# Interface substitutions in a nanobody against an actinomycete polyketide cyclase

The target is an Actinomycetes protein, or one domain of it, annotated as polyketide cyclase / dehydrase and lipid transport.

Target sequence: MTDDVRDLRVHVARPVAEVHAFASAPANLPRWAPGLGRAVRRDGDDWFVEQPDGWARVRFTAPDEVGVLDHDVLTASGDTVHVGLRAVPADGGCDVLFTLRRPPGASDEELERDAALVAADLERLRQVVESEDPSGA

Starting nanobody: QVQLAETGGGLVQPGGARTLSCAASESDIRYYTLGWYRQAPGKPRELVAEISPGGRTTYGDSLKGRFTISRDNAANTVNLQMNNLAPEDTALYYCNAKLYYWGLLLGYWGQGTQVTVSS

Structure prediction before any mutation:
Amino acid sequence: MTDDVRDLRVHVARPVAEVHAFASAPANLPRWAPGLGRAVRRDGDDWFVEQPDGWARVRFTAPDEVGVLDHDVLTASGDTVHVGLRAVPADGGCDVLFTLRRPPGASDEELERDAALVAADLERLRQVVESEDPSGA
Amino acid sequence: QVQLAETGGGLVQPGGARTLSCAASESDIRYYTLGWYRQAPGKPRELVAEISPGGRTTYGDSLKGRFTISRDNAANTVNLQMNNLAPEDTALYYCNAKLYYWGLLLGYWGQGTQVTVSS
Repeated sequence: MTDDVRDLRVHVARPVAEVHAFASAPANLPRWAPGLGRAVRRDGDDWFVEQPDGWARVRFTAPDEVGVLDHDVLTASGDTVHVGLRAVPADGGCDVLFTLRRPPGASDEELERDAALVAADLERLRQVVESEDPSGA
Repeated sequence: QVQLAETGGGLVQPGGARTLSCAASESDIRYYTLGWYRQAPGKPRELVAEISPGGRTTYGDSLKGRFTISRDNAANTVNLQMNNLAPEDTALYYCNAKLYYWGLLLGYWGQGTQVTVSS
């Protein structure tokens, strides 16, 4: 089955609010999604991640809405990629849902590999958040 | 993040051959599309050759079948065999690794290695 959309998920044994607070802070991106950027920088109200071809802007669409982790990555070249990401309540914690859409021109093999990288990042998110002391944020 | 280091550049006589090698570190190249690009003075950077994770190759139009790209996933390297070199092949040659990540196409570049074909 060749799908243009892949839904990836991980269960995190922490409340939605804790996952949201961690994942909605752009400063934390290198701790769980290091492939997105090597470093994070703030300039005013904007957040940037250092990608190979320059600084990309990361902008959360609704950062105050708990569980909504959607954001745009605006690259130095002017491209915009939307990341669909949600944390929803589930027994024992929450589920984090990543909606991966096939980029224009990506092969099935490339999409499958991106999906595997997303899954690895979601697992890293789980590990980091579950290892944090709830009071140590 | 993948880091790339090119070797094999230098001065070559017309009609000569040369192999460029790119060593990757900090990441396993199996998942990347790997490539060689070149830039001559005053010209835009252009594709020389690209090889997908599955081994499918693409070559730039101007090479007339003289160049061959290969990957060695076990050695974590990508190589470019260049034959019958001519003065127009003089350029800075760059190794490139591309990966889709969260839907973004991210490209990583080496520092480049100079190939100069003497007249």

Numbering is sequential along each chain, without an antibody scheme. All structures and changes in binding described here are computed, not measured.

The site combines a hydrophobic patch (W32, A33, L36, V73, V81, V83, F98) with a helical stretch bearing E109, E110, R113, D114, L117 and D121. Loops around target G35, P52 and P103 border it. The nanobody binds mainly through CDR3, setting its W102 against the hydrophobic patch, while its Y31 (CDR1) and P53 (CDR2) rest on target R113.

Each mutant is made from, and compared with, the baseline: the best design up to that point, initially the starting nanobody.

## R30K and T33N

In CDR1, binder R30 only grazes target R113, and T33 only grazes target E110. The double mutant is predicted to keep its affinity, and the baseline stands. Neither K30 nor N33 holds a steady contact, suggesting that there is little to lose here.

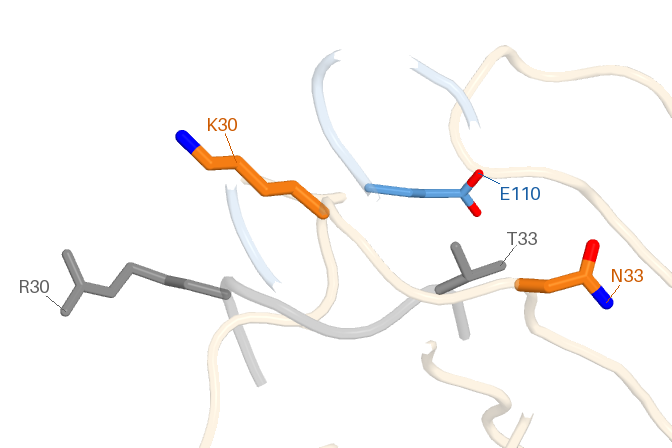
Binder T33N and R30K with target E110; in all close-ups, old side chains are gray, new ones orange and target residues blue. Throughout, dashed lines are the polar contacts of just the one model drawn; the text counts only contacts that most of the models share.

## G54D and Y100D

Binder G54 (CDR2) lies at the edge of contact with target E109, and Y100 (CDR3) packs against target P103, A106, E110 and D114. This mutant is predicted to bind far less strongly and is dropped. It yields no reliable model of the complex. Both substitutions put carboxylates near acidic target residues, so repulsion is plausible, as is lost aromatic packing.

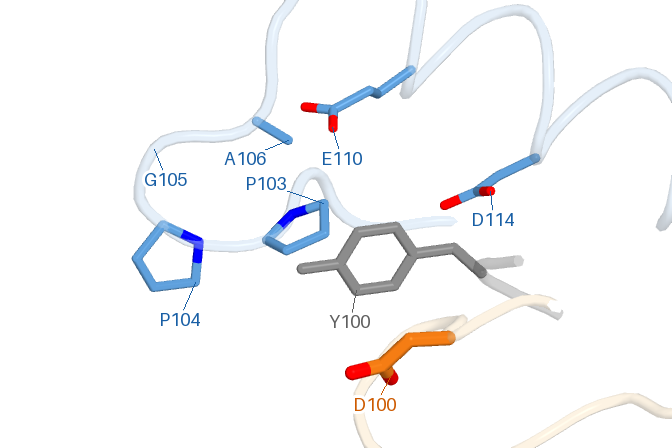
Binder Y100D with target P103, A106, E110 and D114.

## R30T and Y100D

Y100D again removes the ring lying between the target's P103 loop and acidic helix, now alongside replacement of the peripheral binder R30. The result is expected to be a worse binder and is not kept. T30 makes no lasting contact, while D100 loses the packing and sits near the like charge of target E110. Since R30 contributes little, D100 is the likelier cause.

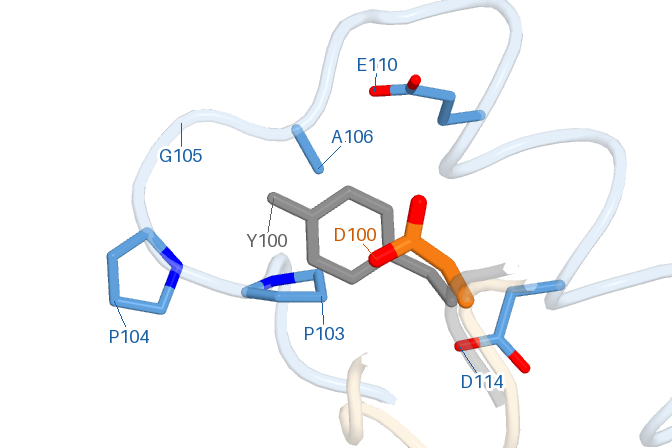
Binder Y100D with the target's P103–A106 loop, E110 and D114.

## Y100N and Y101L

Both adjacent CDR3 tyrosines are replaced. Binder Y100 covers target P103, A106, E110 and D114; Y101 packs against target G35, L36, L117 and D121 and hydrogen-bonds to D121 and the G35 backbone. Versus the baseline, this mutant is predicted to be much the weaker binder, and it is discarded. No dependable pose emerges. Asparagine offers less surface and leucine has no polar tip, but their effects cannot be separated.

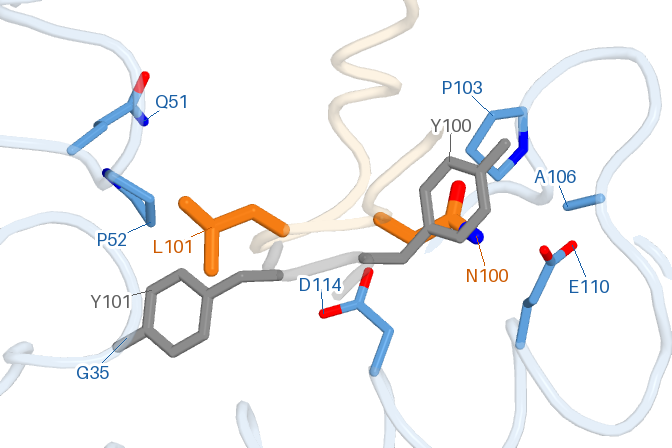
Binder Y101L and Y100N with target G35, P52, P103, E110 and D114.

## G103L and L104H

In CDR3, the binder's G103 backbone hydrogen-bonds to target D114, and L104 rests on the strand residues V73 and V81. Predicted binding remains comparable, leaving the baseline unchanged.

L103 keeps the backbone bond and reaches target F98 and L100. H104 retains the valine contacts, touches target T75 and hydrogen-bonds to Q51. Binder W102 gains target L85 and V118 but leaves A33, and binder Y101 loses its bond to G35. Gains and losses may cancel.

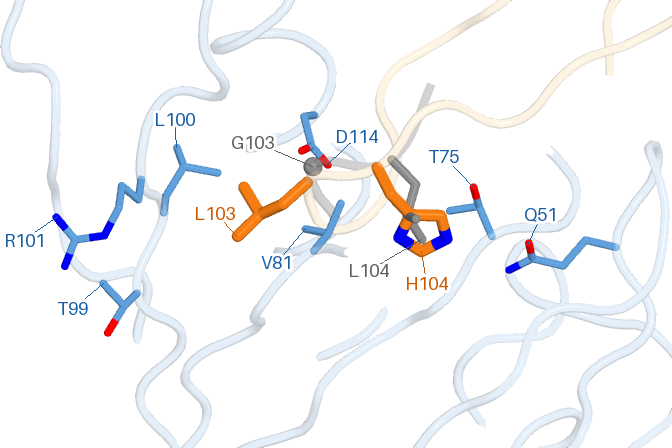
Binder G103L and L104H with target Q51, T75, V81, L100 and D114.

## Y101R and L104Q

Binder Y101 bridges the target's G35 loop and D121, while L104 covers target V73 and V81. With these substitutions, binding is expected to weaken sharply, so neither is kept. R101 still bonds to the G35 backbone and reaches target P52, but loses L36 and D121. Q104 bonds to target Q51 and gives up V73. The new contacts apparently fail to repay the lost hydrophobic packing and the link to D121.

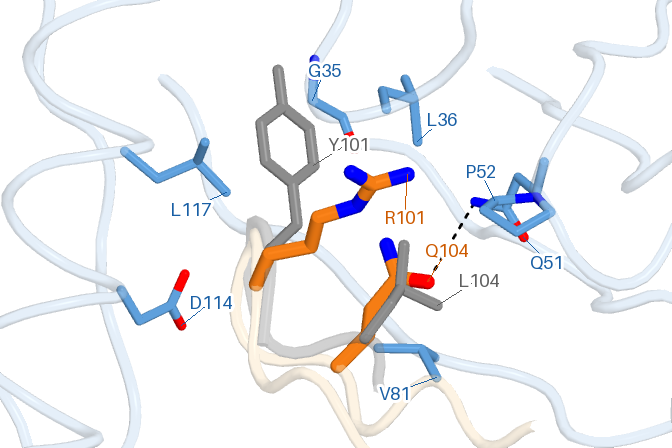
Binder Y101R and L104Q with target G35, L36, Q51, P52, V81 and L117.

## Y100W and G107S

Binder Y100 lies on target P103, A106, E110 and D114, whereas G107, later in CDR3, merely brushes target P52 and D53. The mutant gains predicted affinity and becomes the baseline.

W100 packs against P103, A106 and E110, and S107 remains marginal. Elsewhere, binder Y101 adds a bond to the target's L36 backbone, and binder L106 settles on P52. The broader indole may suit this surface, although the serine could contribute by shaping the loop.

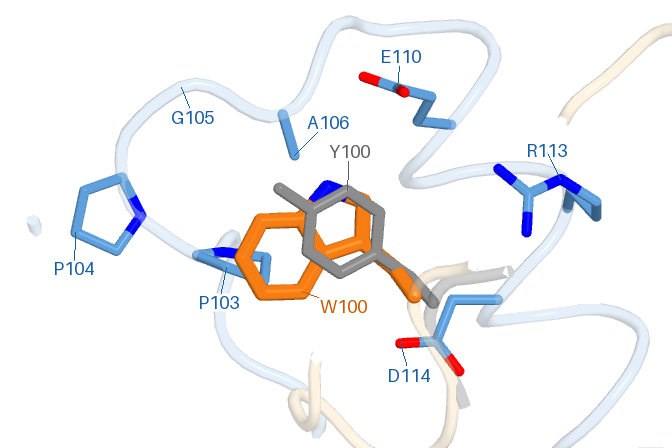
Binder Y100W with target P103, A106, E110, R113 and D114.

## Y31W and L104A

Binder Y31 rests on target R113, and L104 on target V73 and V81. The mutant is predicted to bind less strongly and is set aside. W31 preserves the R113 contact, but A104 reaches only V81. Binder T33 loses a bond to target E110, and binder Y101 loses its L36 backbone bond and D121 packing. Alanine may underfill the valine patch, though a cost from W31 cannot be excluded.

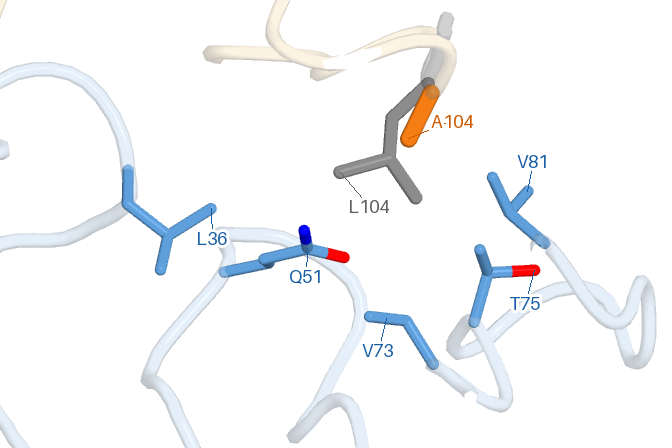
Binder L104A with target L36, Q51, V73, T75 and V81.

## Y31D and Y101R

Binder Y31 packs against target R113; Y101 hydrogen-bonds to target D121 and the G35 and L36 backbones. The pair is expected to make a better binder and is carried forward.

D31 forms a salt bridge with R113 and touches target L117. R101 forms a salt bridge with D121, bonds to the target's P34 backbone and packs against L36 and L117. Binder S52 and R56 also engage target E109, and W100 bonds to E110. Charge complementarity is the likely reason. Y101R missed D121 in the mutant with L104Q, so its value appears to depend on context.

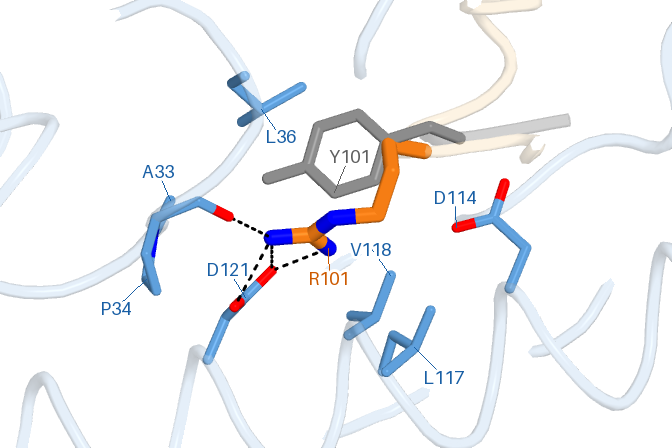
Binder Y101R with target P34, L36, L117 and D121.

## W100S and S107N

Binder W100 spans target P103, A106, E110 and D114 and hydrogen-bonds to E110, while S107 grazes target P52. This mutant is computed to be a weaker binder than the baseline, which is retained. S100 touches and bonds to D114 alone, and N107 stays marginal. As with aspartate and asparagine, a short side chain at binder position 100 seems unable to cover this surface.

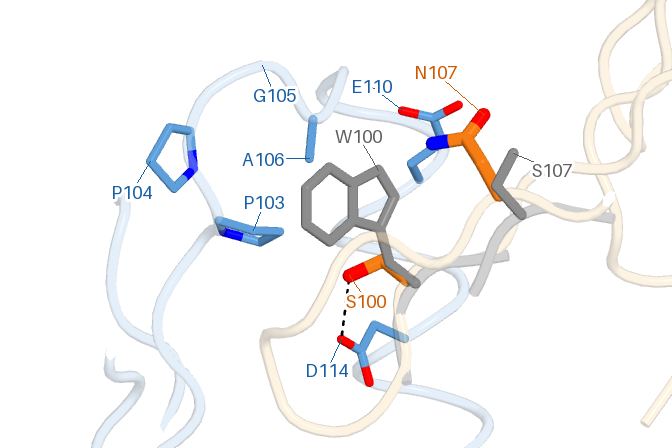
Binder W100S and S107N with target P103, A106, E110 and D114.

## G103L and Y108R

Binder G103 makes its backbone bond to target D114, and Y108, at the end of CDR3, packs against target P52. Modelled binding deteriorates greatly, and the mutant is dropped.

L103 keeps the bond and touches target F98 and P103; R108 still contacts P52 and bonds to its backbone. Binder W102 again trades target A33 for V118. These contacts do not explain so large a loss. G103L was tolerated beside L104H, which casts suspicion on Y108R, but the baseline has since changed.

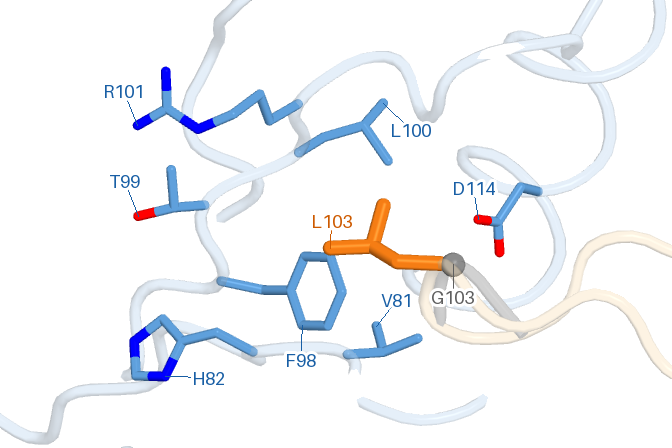
Binder G103L with target V81, F98, L100 and D114.

## K98W and L106Y

In CDR3, binder K98 scarcely reaches target E110, and L106 lies on target Q51 and P52. With both replaced, binding is expected to stay about the same, and the baseline stands.

W98 packs against E110. Y106 keeps the leucine's contacts and adds bonds to Q51 and the target's L36 backbone. However, binder W100 loses its E110 bond and W102 loses target H71, which may offset the additions.

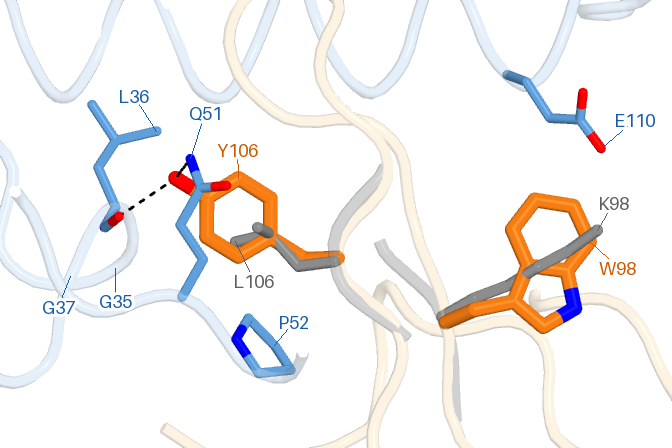
Binder L106Y and K98W with target L36, Q51, P52 and E110.

## W100R and R101Y

Binder W100 covers the surface from target P103 to D114, and R101 pairs with target D121. The mutant keeps its predicted affinity and does not displace the baseline.

R100 loses P103 but packs against A106, E110 and D114, forming a salt bridge with E110. Y101 recovers its bonds to G35 and D121, while binder D31 loses its packing on target R113. Arginine's length and charge may substitute for a ring at position 100.

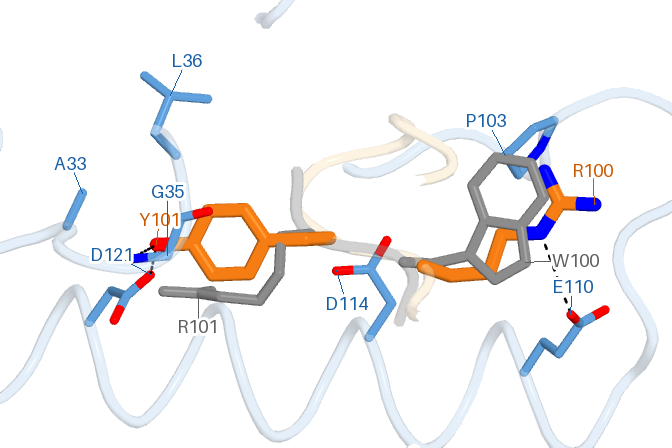
Binder R101Y and W100R with target G35, L36, P103, E110, D114 and D121.

## P53L and L104I

Binder P53 rests on target R113, and L104 on target V73 and V81. The mutant is predicted to bind more strongly and becomes the baseline. L53 and I104 touch the same residues as their predecessors, so the contacts alone do not explain the gain. A closer fit of isoleucine to the valines, or of leucine along the R113 side chain, is possible.

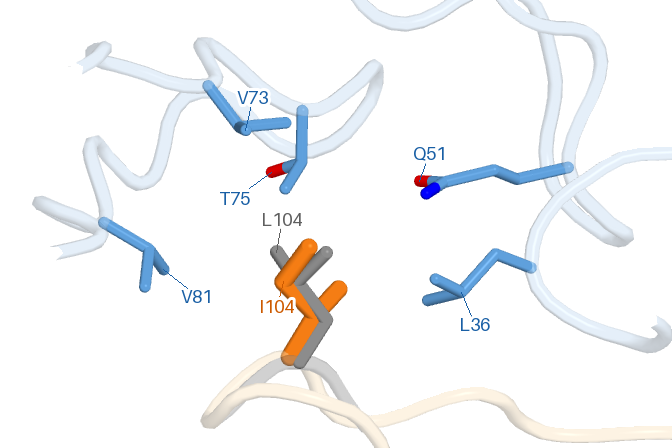
Binder L104I with target L36, Q51, V73, T75 and V81.

## R101K and W102Y

Binder R101 pairs with target D121, near the like-charged R124. Binder W102 packs against target L29, W32, A33, L36, H71, V83 and F98, and bonds to D121 and, through its backbone, D114. The mutant is expected to be a worse binder and is not kept.

K101 preserves the salt bridge but loses target L117. Y102 keeps the hydrogen bonds and touches target V118, but loses L29, W32, H71 and V83. The smaller ring likely fills the hydrophobic patch less completely, although the lysine may share the cost.

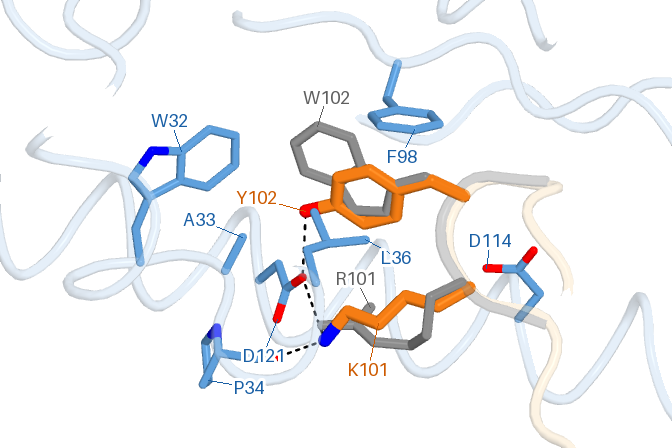
Binder W102Y and R101K with target W32, A33, L36, F98, D114 and D121.

## Final design and what the target favors

The best design carries Y31D, P53L, Y100W, Y101R, L104I and G107S. It has a confidently modelled interface and is predicted to bind far better than the starting nanobody.

Final nanobody: QVQLAETGGGLVQPGGARTLSCAASESDIRDYTLGWYRQAPGKPRELVAEISLGGRTTYGDSLKGRFTISRDNAANTVNLQMNNLAPEDTALYYCNAKLWRWGILLSYWGQGTQVTVSS

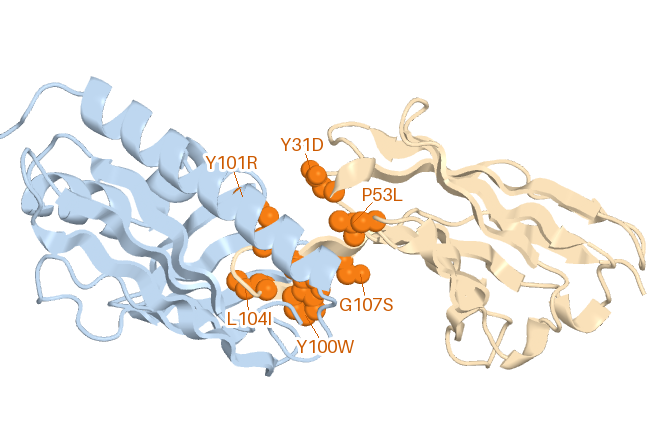
The final complex, with the target pale blue, the binder pale orange and side chains that differ from the start as orange spheres.

Because substitutions came in pairs, preferences at single positions are inferences. The predictions place binder positions 100–104 at the core of the interface. They favor a large side chain at 100, notably tryptophan, across target P103, A106 and E110; arginine or tyrosine at 101, reaching target D121; and tryptophan at 102 in the hydrophobic patch. The backbone at 103 bonds to target D114, with glycine sufficient. Position 104 suits a branched hydrophobic residue such as isoleucine on target V73 and V81.

Around this core, the predictions favor binder D31 and L53 against target R113, and retaining Y108 on target P52. They disfavor short or acidic residues at binder 100, carboxylates facing target E109 and E110, a smaller ring at 102, and alanine or glutamine at 104. Added contacts at the rim bring no evident benefit when core contacts are lost with them.